Designing a nanobody against a MoaD/ThiS-family protein

How does a binder grip exposed hydrophobic side chains while also satisfying the backbone groups and charges around them? That is the problem posed by this site on molybdenum cofactor biosynthesis protein D2/thiamineS from Microbacteriaceae.

Target: MAETFASGSAGPGASVALGTVTVRYFAAAIEAAGREEEQLAGCATVGELRDALVERYGPAMARVVANGSFLVDGVVSRDPATPLAGTVDVLPPFAGG

Starting nanobody: QVQLVETGGGLVQAGGSLRLSCVASGGTFSEYQMGWFRQAPGKERDFVAGIIVSSGLSYYQDSVKGRFTISRDNAKNTVYLQMNSLKPEDTAVYYCKARDSDDTTDDDDYAVWGRGTLVTVSS

Predicted structure:
């Protein structure tokens, strides 16, 4: 398990990602996560991050992200296939209206 | 419940600028997530920009990022949309929306909308 899975990463991901993104939480998302910010590894897309957050923090987070927004470097993402980069912000529901 | 009044719309030539204002009254300003949506003739209402009032975090639809800036003035309970480098495609009625930032429902019955302000960008 130690080393073989790292070889799947290509390009600059090794230096930038080291497998991590900064995740910041706002409003109801802070309450669901119990923190304002953290580093998370192992997620490549918004959809993977959403699923990981629900697994990590449970039903309160599920309610936030069901209709909430993810910002990838300040840009609203509606597509779960969106690649993660840099900082991701987790916001409660707003933009869908 | 909060009430929202938009001002600042008008006619402007392409390449020009306008500043929209949305004054919120009747609630606690810092508790809201606020923003702007727009509806062009024959189109659905689309998100433009949002701000979490307490933190000042602002965010944008990709098509306006770099041209539009949302901001707030807590002393005036007001959110602004500075619109620069306007294009004819930006022609729409612009609506202000507010929603309690701690509300996790997707029920728009808990959102408040202004009446809208018309922006017309001539080519």
């Amino acid at each position: 398990m130690a080393e073989t899975f790292a070889s799947g990463s290509a390009g600059p991901g090794a230096s930038v990602a080291l497998g991590t993104v900064t995740v910041r939480y706002f409003a109801a998302a802070i309450e669901a996560a119990g923190r304002e910010e953290e580093q998370l590894a192992g997620c490549a897309t918004v959809g993977e991050l959403r699923d990981a957050l629900v697994e990590r923090y449970g039903p309160a987070m599920a309610r936030v992200v069901a209709n909430g927004s993810f910002l990838v470097d300040g840009v609203v993402s509606r597509d779960p296939a969106t690649p993660l980069a840099g900082t991701v912000d987790v916001l409660p529901p707003f933009a869908g209206g | 419940q909060v009430q929202l009044v938009e001002t600042g719309g008008g006619l402007v030539q392409a390449g020009g600028s306008l500043r929209l204002s949305c004054v919120a009254s009747g609630g606690t300003f810092s508790e809201y997530q606020m923003g702007w949506f727009r509806q062009a003739p024959g189109k659905e209402r689309d998100f433009v920009a949002g701000i979490i009032v307490s933190s000042g975090l602002s965010y944008y639809q990709d098509s306006v990022k770099g041209r539009f800036t949302i901001s707030r003035d807590n002393a005036k309970n007001t959110v602004y949309l500075q619109m620069n480098s306007l294009k004819p495609e930006d022609t729409a009625v612009y609506y202000c929306k507010a929603r309690d930032s701690d509300d996790t429902t997707d029920d728009d019955d808990y959102a408040v909308w202004g009446r809208g302000t018309l922006v017309t960008v001539s080519s």

Structures and outcomes here are all computed, so every statement about binding is a prediction from a modelled interface. Numbering runs sequentially along each chain, not by an antibody scheme.

Initially, the binder's CDR2 lies against target F26, L71, V76 and L91. Binder Q33, F37, F47, K97 and R99 surround F94 in the target's tail, and CDR3 reaches the helical target residues A28, R63, V64 and N67. Each trial modifies the running best.

Problem: What does I52W, in CDR2, do?

Solution: Predicted affinity falls sharply. I52 packs against target F26 and L91, whereas the variant cannot be placed reliably. Tryptophan is probably too bulky here.

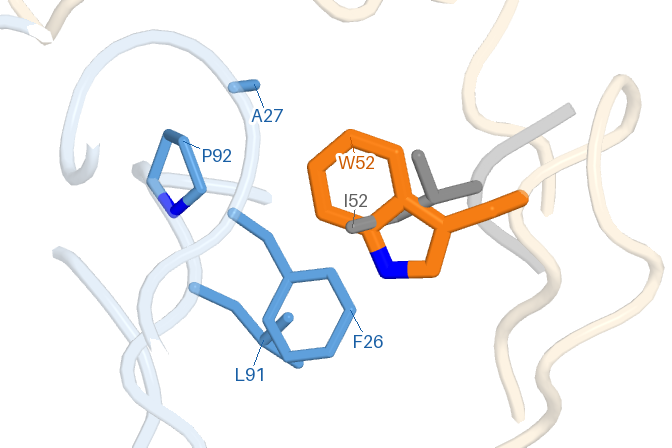
I52W near target F26, A27, L91 and P92, with the old side chain gray, the new one orange and the target blue. Each close-up shows one of several predicted models, with close polar atoms joined by dashes; the description keeps to bonds found in a majority of the models.

Problem: How do D102N and D106L, in CDR3, fare?

Solution: The modelled interface deteriorates badly. D102 hydrogen-bonds to the backbone of target A28, close to the like-charged E31, and D106 hydrogen-bonds to target N67. The variant has no dependable pose, and either substitution could be responsible.

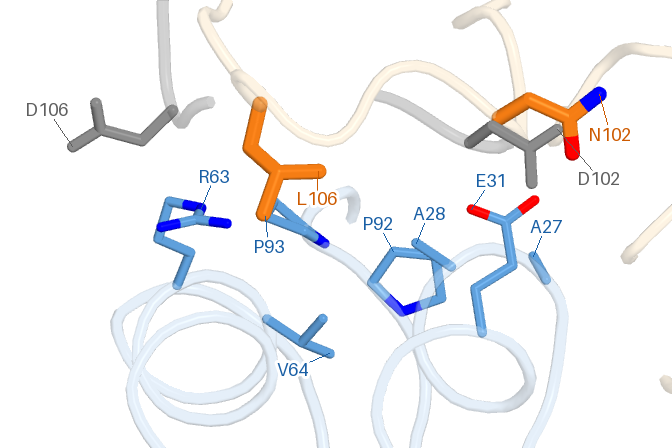
D102N and D106L, overlaid on the earlier pose, near target A28, E31, R63 and V64.

Problem: What follows from K97W and D103Y, both in CDR3?

Solution: A large predicted loss, with no trustworthy pose. K97 packs on target F94 and hydrogen-bonds to its backbone, while D103 only grazes target P92 and P93. Losing the lysine's amine is a plausible cause, though unproven.

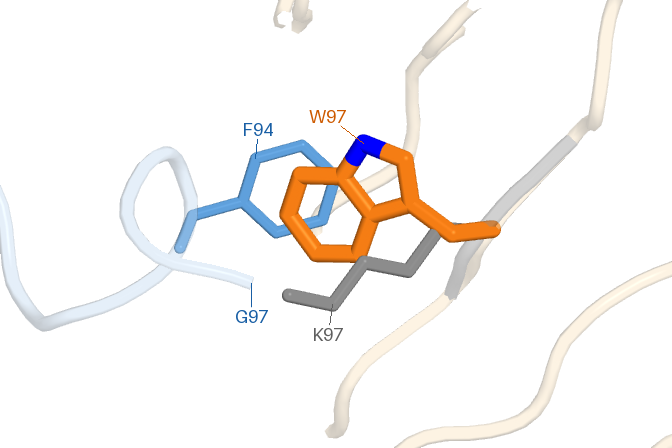
K97W, overlaid on the earlier pose, near target F94 and G97.

Problem: What about S55A in CDR2 with D106K in CDR3?

Solution: Computed binding goes up, and both join the running best. A55 still touches target F26, and a methyl group may suit that ring better than a hydroxyl. K106 packs on target N67 without the aspartate's hydrogen bond, which therefore appears dispensable. Their contributions cannot be separated.

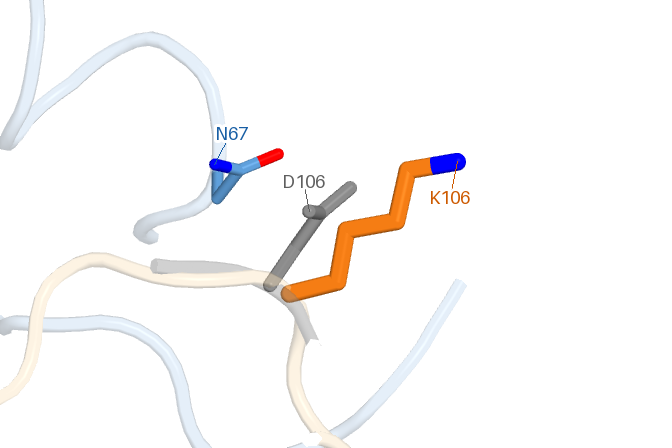
D106K beside target N67.

Problem: How does the design respond to L57N in CDR2 and D102E in CDR3?

Solution: Predicted affinity drops steeply, and the pose becomes uncertain. L57 covers target F26, L71 and L91, a greasy surface that probably suits asparagine poorly. Lengthening D102 may also disturb its bond to the target's A28 backbone.

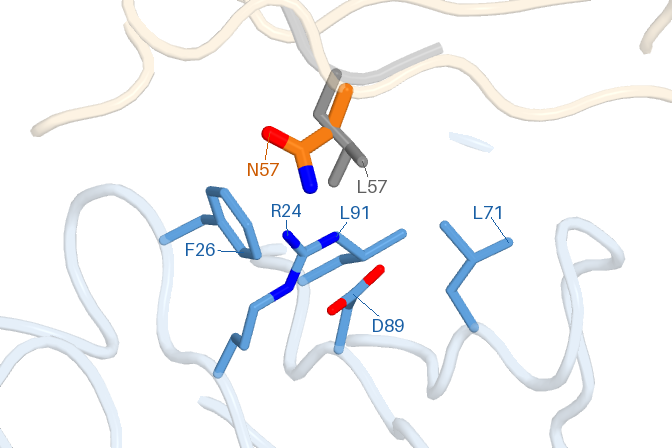
L57N, overlaid on the earlier pose, near target F26, L71 and L91.

Problem: What happens with R99Y and D102G in CDR3?

Solution: Computed binding goes far down, and no reliable pose emerges. R99 packs on target F94 and hydrogen-bonds to the P93 backbone, while D102 bonds to the A28 backbone. Removing both polar side chains may unmoor the loop.

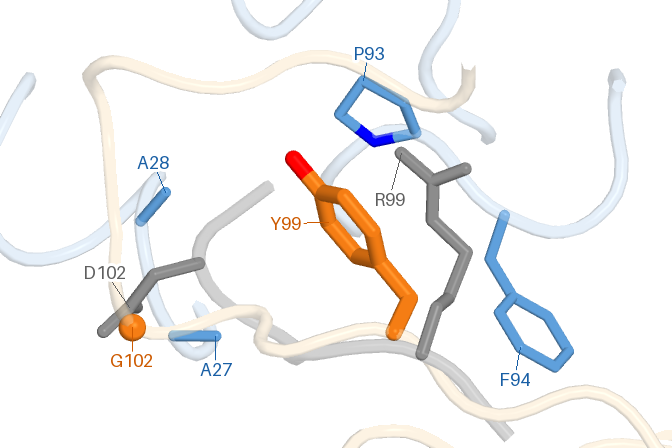
R99Y and D102G near target A27, A28, P93 and F94.

Problem: What do E31D in CDR1 and I52L in CDR2 bring?

Solution: The modelled interface improves, and both are carried forward. Binder position 31 has no lasting target contact either way. L52 keeps target F26 but leaves L91, and binder Q33 gains a hydrogen bond to the target's P92 backbone. The pair may let the loops settle more favorably.

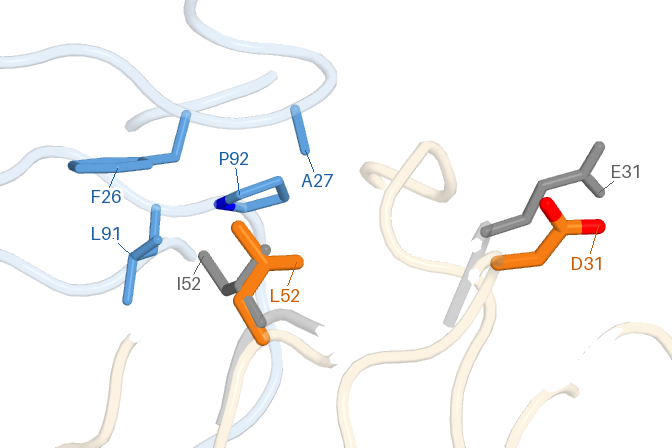
I52L and E31D, with target F26, A27, L91 and P92.

Problem: How do K97W and R99Y behave together in CDR3?

Solution: The predicted loss is large. Both original residues pack on target F94, with K97 bonding to its backbone and R99 to that of P93. The aromatic variant has no credible pose, suggesting that rings cannot replace these flexible hydrogen-bond donors.

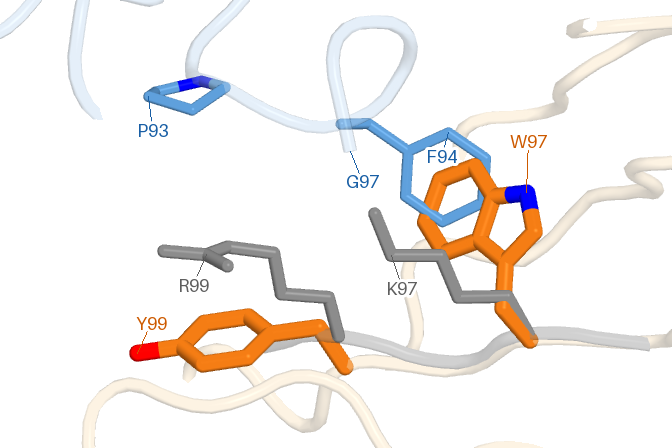
K97W and R99Y, overlaid on the earlier pose, near target P93, F94 and G97.

Problem: What does T104V, in CDR3, do alone?

Solution: Predicted affinity rises, making this the running best. Valine keeps threonine's contacts with target R63 and V64 and adds P93. Binder R99 also packs on P93, and framework D46 forms a salt bridge with target R78. Exchanging a hydroxyl for a methyl at similar size probably suits these largely nonpolar surroundings.

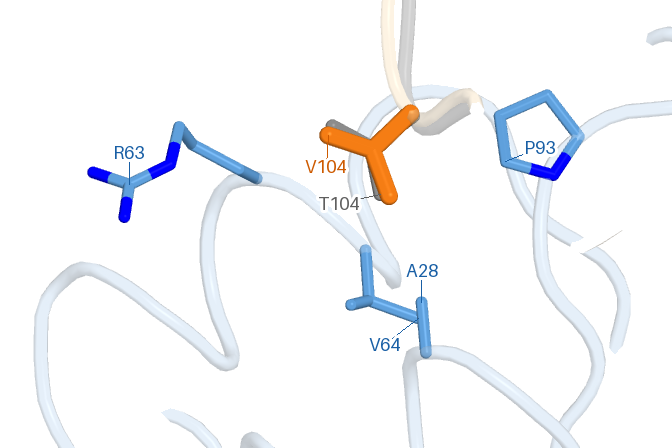
T104V among target A28, R63, V64 and P93.

Problem: What is the effect of K97R in CDR3?

Solution: The modelled interface deteriorates severely. Lysine packs on target F94 and bonds to its backbone, but arginine yields no convincing pose. Since the charge is preserved, lysine's size and geometry seem to matter.

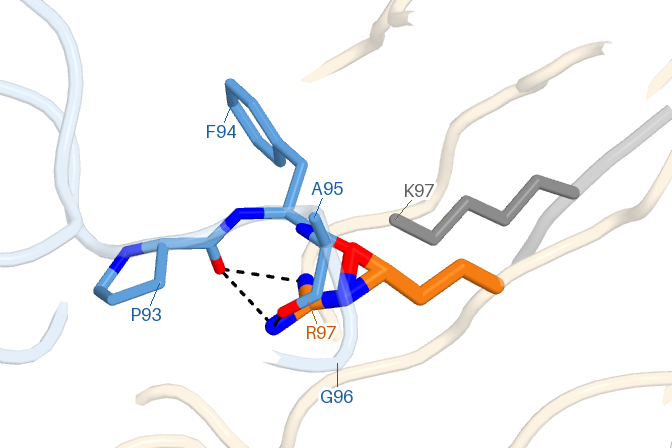
K97R near target P93, F94, A95 and G96.

Problem: How do L52F in CDR2 and V104I in CDR3 fare?

Solution: Computed binding falls a long way. F52 adds target L91 and P92 to its F26 contact, I104 keeps valine's partners, and D102 regains its bond to target A28. However, binder L57 loses target L71 and D89, and the D46 salt bridge disappears. The extra bulk may shift the whole binder.

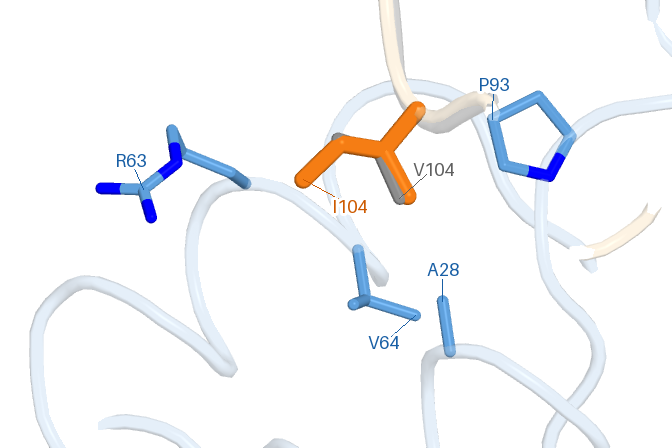
V104I among target A28, R63, V64 and P93.

Problem: What comes of L57R in CDR2?

Solution: A large predicted loss. Arginine keeps target F26 and forms a salt bridge with D89, but gives up L71 and L91 and approaches the positive R24. The ion pair apparently cannot repay the lost packing and likely repulsion.

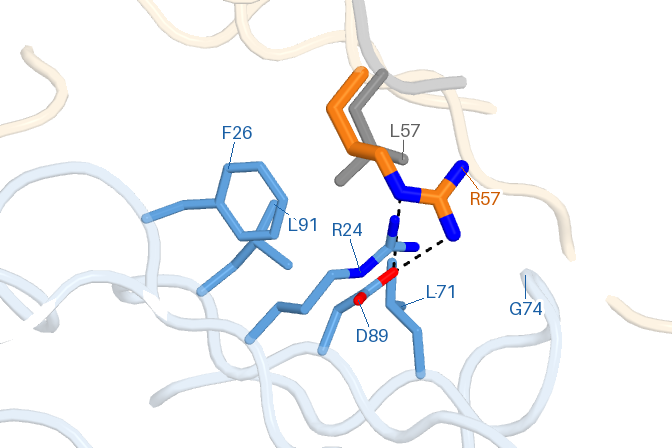
L57R among target R24, F26, L71, D89 and L91.

Problem: What does S101R, in CDR3, change?

Solution: Predicted affinity falls heavily. Serine only brushes target A27, A28 and P92, and arginine only A27 and P92, while binder K106 loses target N67. These small changes do not explain so large a drop.

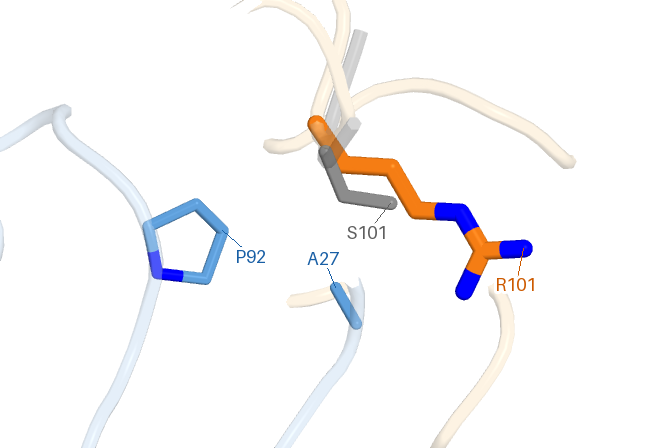
S101R near target A27 and P92.

Problem: What about Y59F in CDR2 with D103L in CDR3?

Solution: Computed binding holds about level, and neither is kept. F59 retains target L71, V76 and L91 and adds F94, so the hydroxyl seems unnecessary. Position 103 stays peripheral. Binder R99 and D107 gain hydrogen bonds to the tail's backbone, perhaps offset as R99 and V104 lose packing on target P93 and K106 leaves N67.

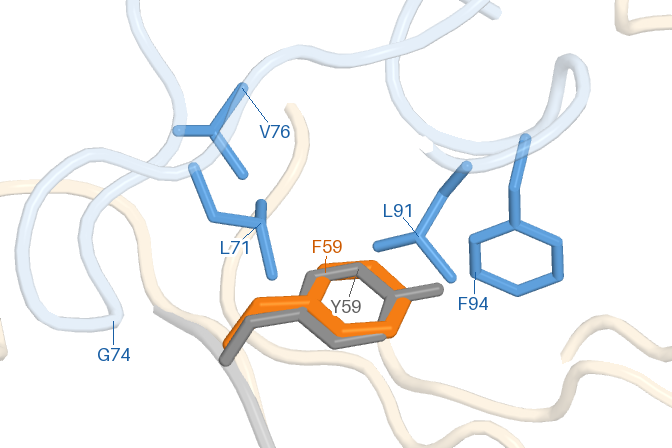
Y59F among target L71, V76, L91 and F94.

Problem: How does S58Y, in CDR2, perform?

Solution: The modelled interface deteriorates. Serine skims target G74, while tyrosine finds no consistent partner. Binder R99 gains a bond to the target's P93 backbone, so the contacts leave the decline unexplained.

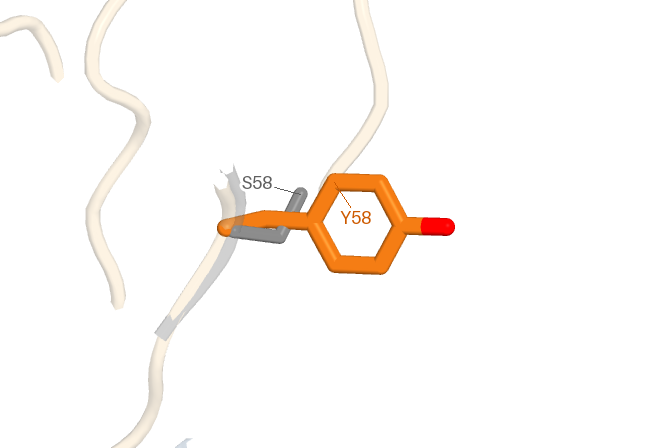
S58Y, with no target residue close enough to be drawn.

Problem: What follows from D102E and V104Y in CDR3?

Solution: Computed binding goes down. Position 102 remains at the fringe of target A27 and A28. Y104 keeps target V64 and P93 but trades R63 for A28 and P92. The ring may fit less well than valine, though glutamate could share the blame.

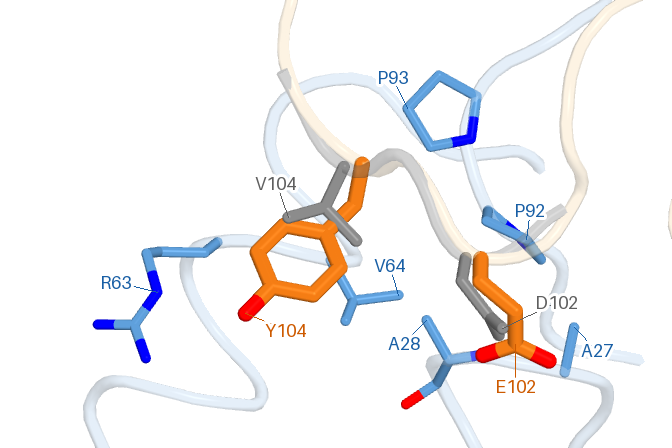
D102E and V104Y near target A28, R63, V64, P92 and P93.

Problem: What does Y59M, in CDR2, do?

Solution: Predicted affinity is essentially unchanged, and tyrosine stays. Methionine keeps target L71 and V76 but misses L91. Binder R99 gains a bond to the target's P93 backbone, while V104 loses P93. Hydrophobic cover appears sufficient here without a ring.

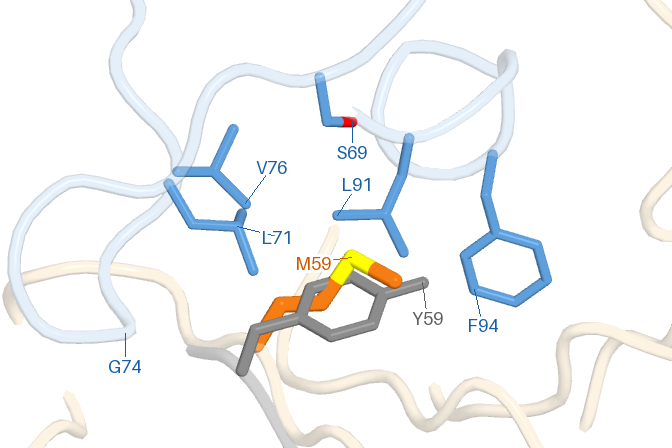
Y59M near target L71, V76 and L91.

Problem: How do Q33M in CDR1 and Y59N in CDR2 fare?

Solution: The predicted loss is large, with no dependable pose. Q33 packs on target F94 and hydrogen-bonds to the P92 and P93 backbone, bonds methionine cannot donate. Asparagine is small and polar for covering target L71, V76 and L91. Either change could be the cause.

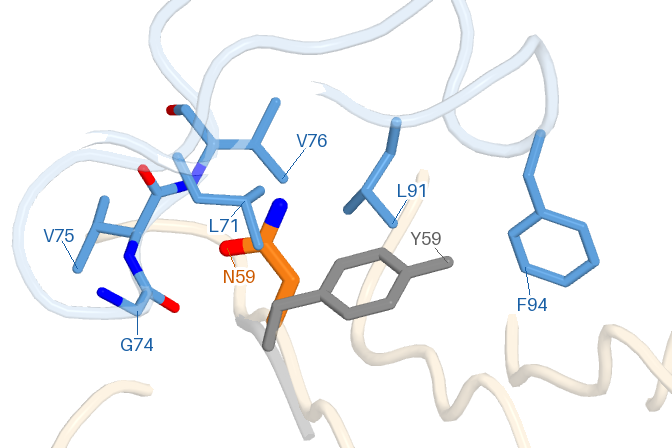
Y59N, overlaid on the earlier pose, near target L71, V76 and L91.

The best design overall carries E31D, I52L, S55A, T104V and D106K, and its predicted binding is far better than at the start.

Final nanobody: QVQLVETGGGLVQAGGSLRLSCVASGGTFSDYQMGWFRQAPGKERDFVAGILVSAGLSYYQDSVKGRFTISRDNAKNTVYLQMNSLKPEDTAVYYCKARDSDDVTKDDDYAVWGRGTLVTVSS

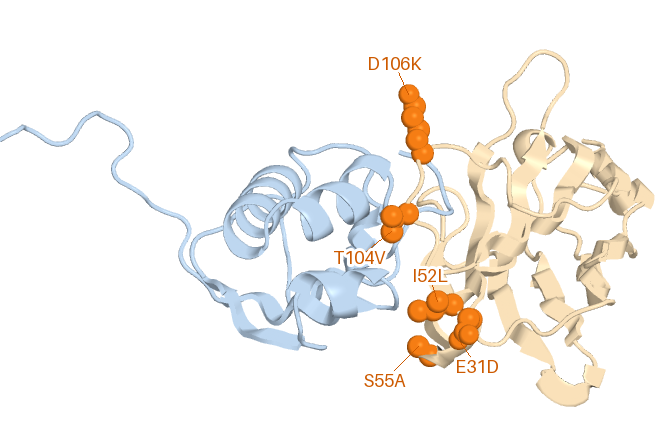
The final complex, with the target pale blue, the binder pale orange and the changed side chains as orange spheres.

What does this target want? At its tail, the predictions favor surrounding F94 while hydrogen-bonding to the backbone from P92 to F94. Binder F37 and F47 supply aromatic packing, R99 lies along P93 and F94, and Q33 and K97 supply the bonds. Even arginine is a poor replacement at 97.

Over target F26, L71, V76 and L91, the predictions favor nonpolar side chains: leucine at binder 52 and 57, alanine at 55, and tyrosine, phenylalanine or methionine at 59. Against target R63, V64 and P93, they favor a compact valine at 104. Around the edge, binder D46 pairs with target R78, K65 bonds to the D73 backbone, and K106 rests on N67.

The models disfavor aromatics at binder 52, arginine at 57 or 101, and tyrosine at 58. The case against aromatics at 97 and 99, larger residues at 104, and replacing Q33 or D102 is less certain, because it rests on paired substitutions.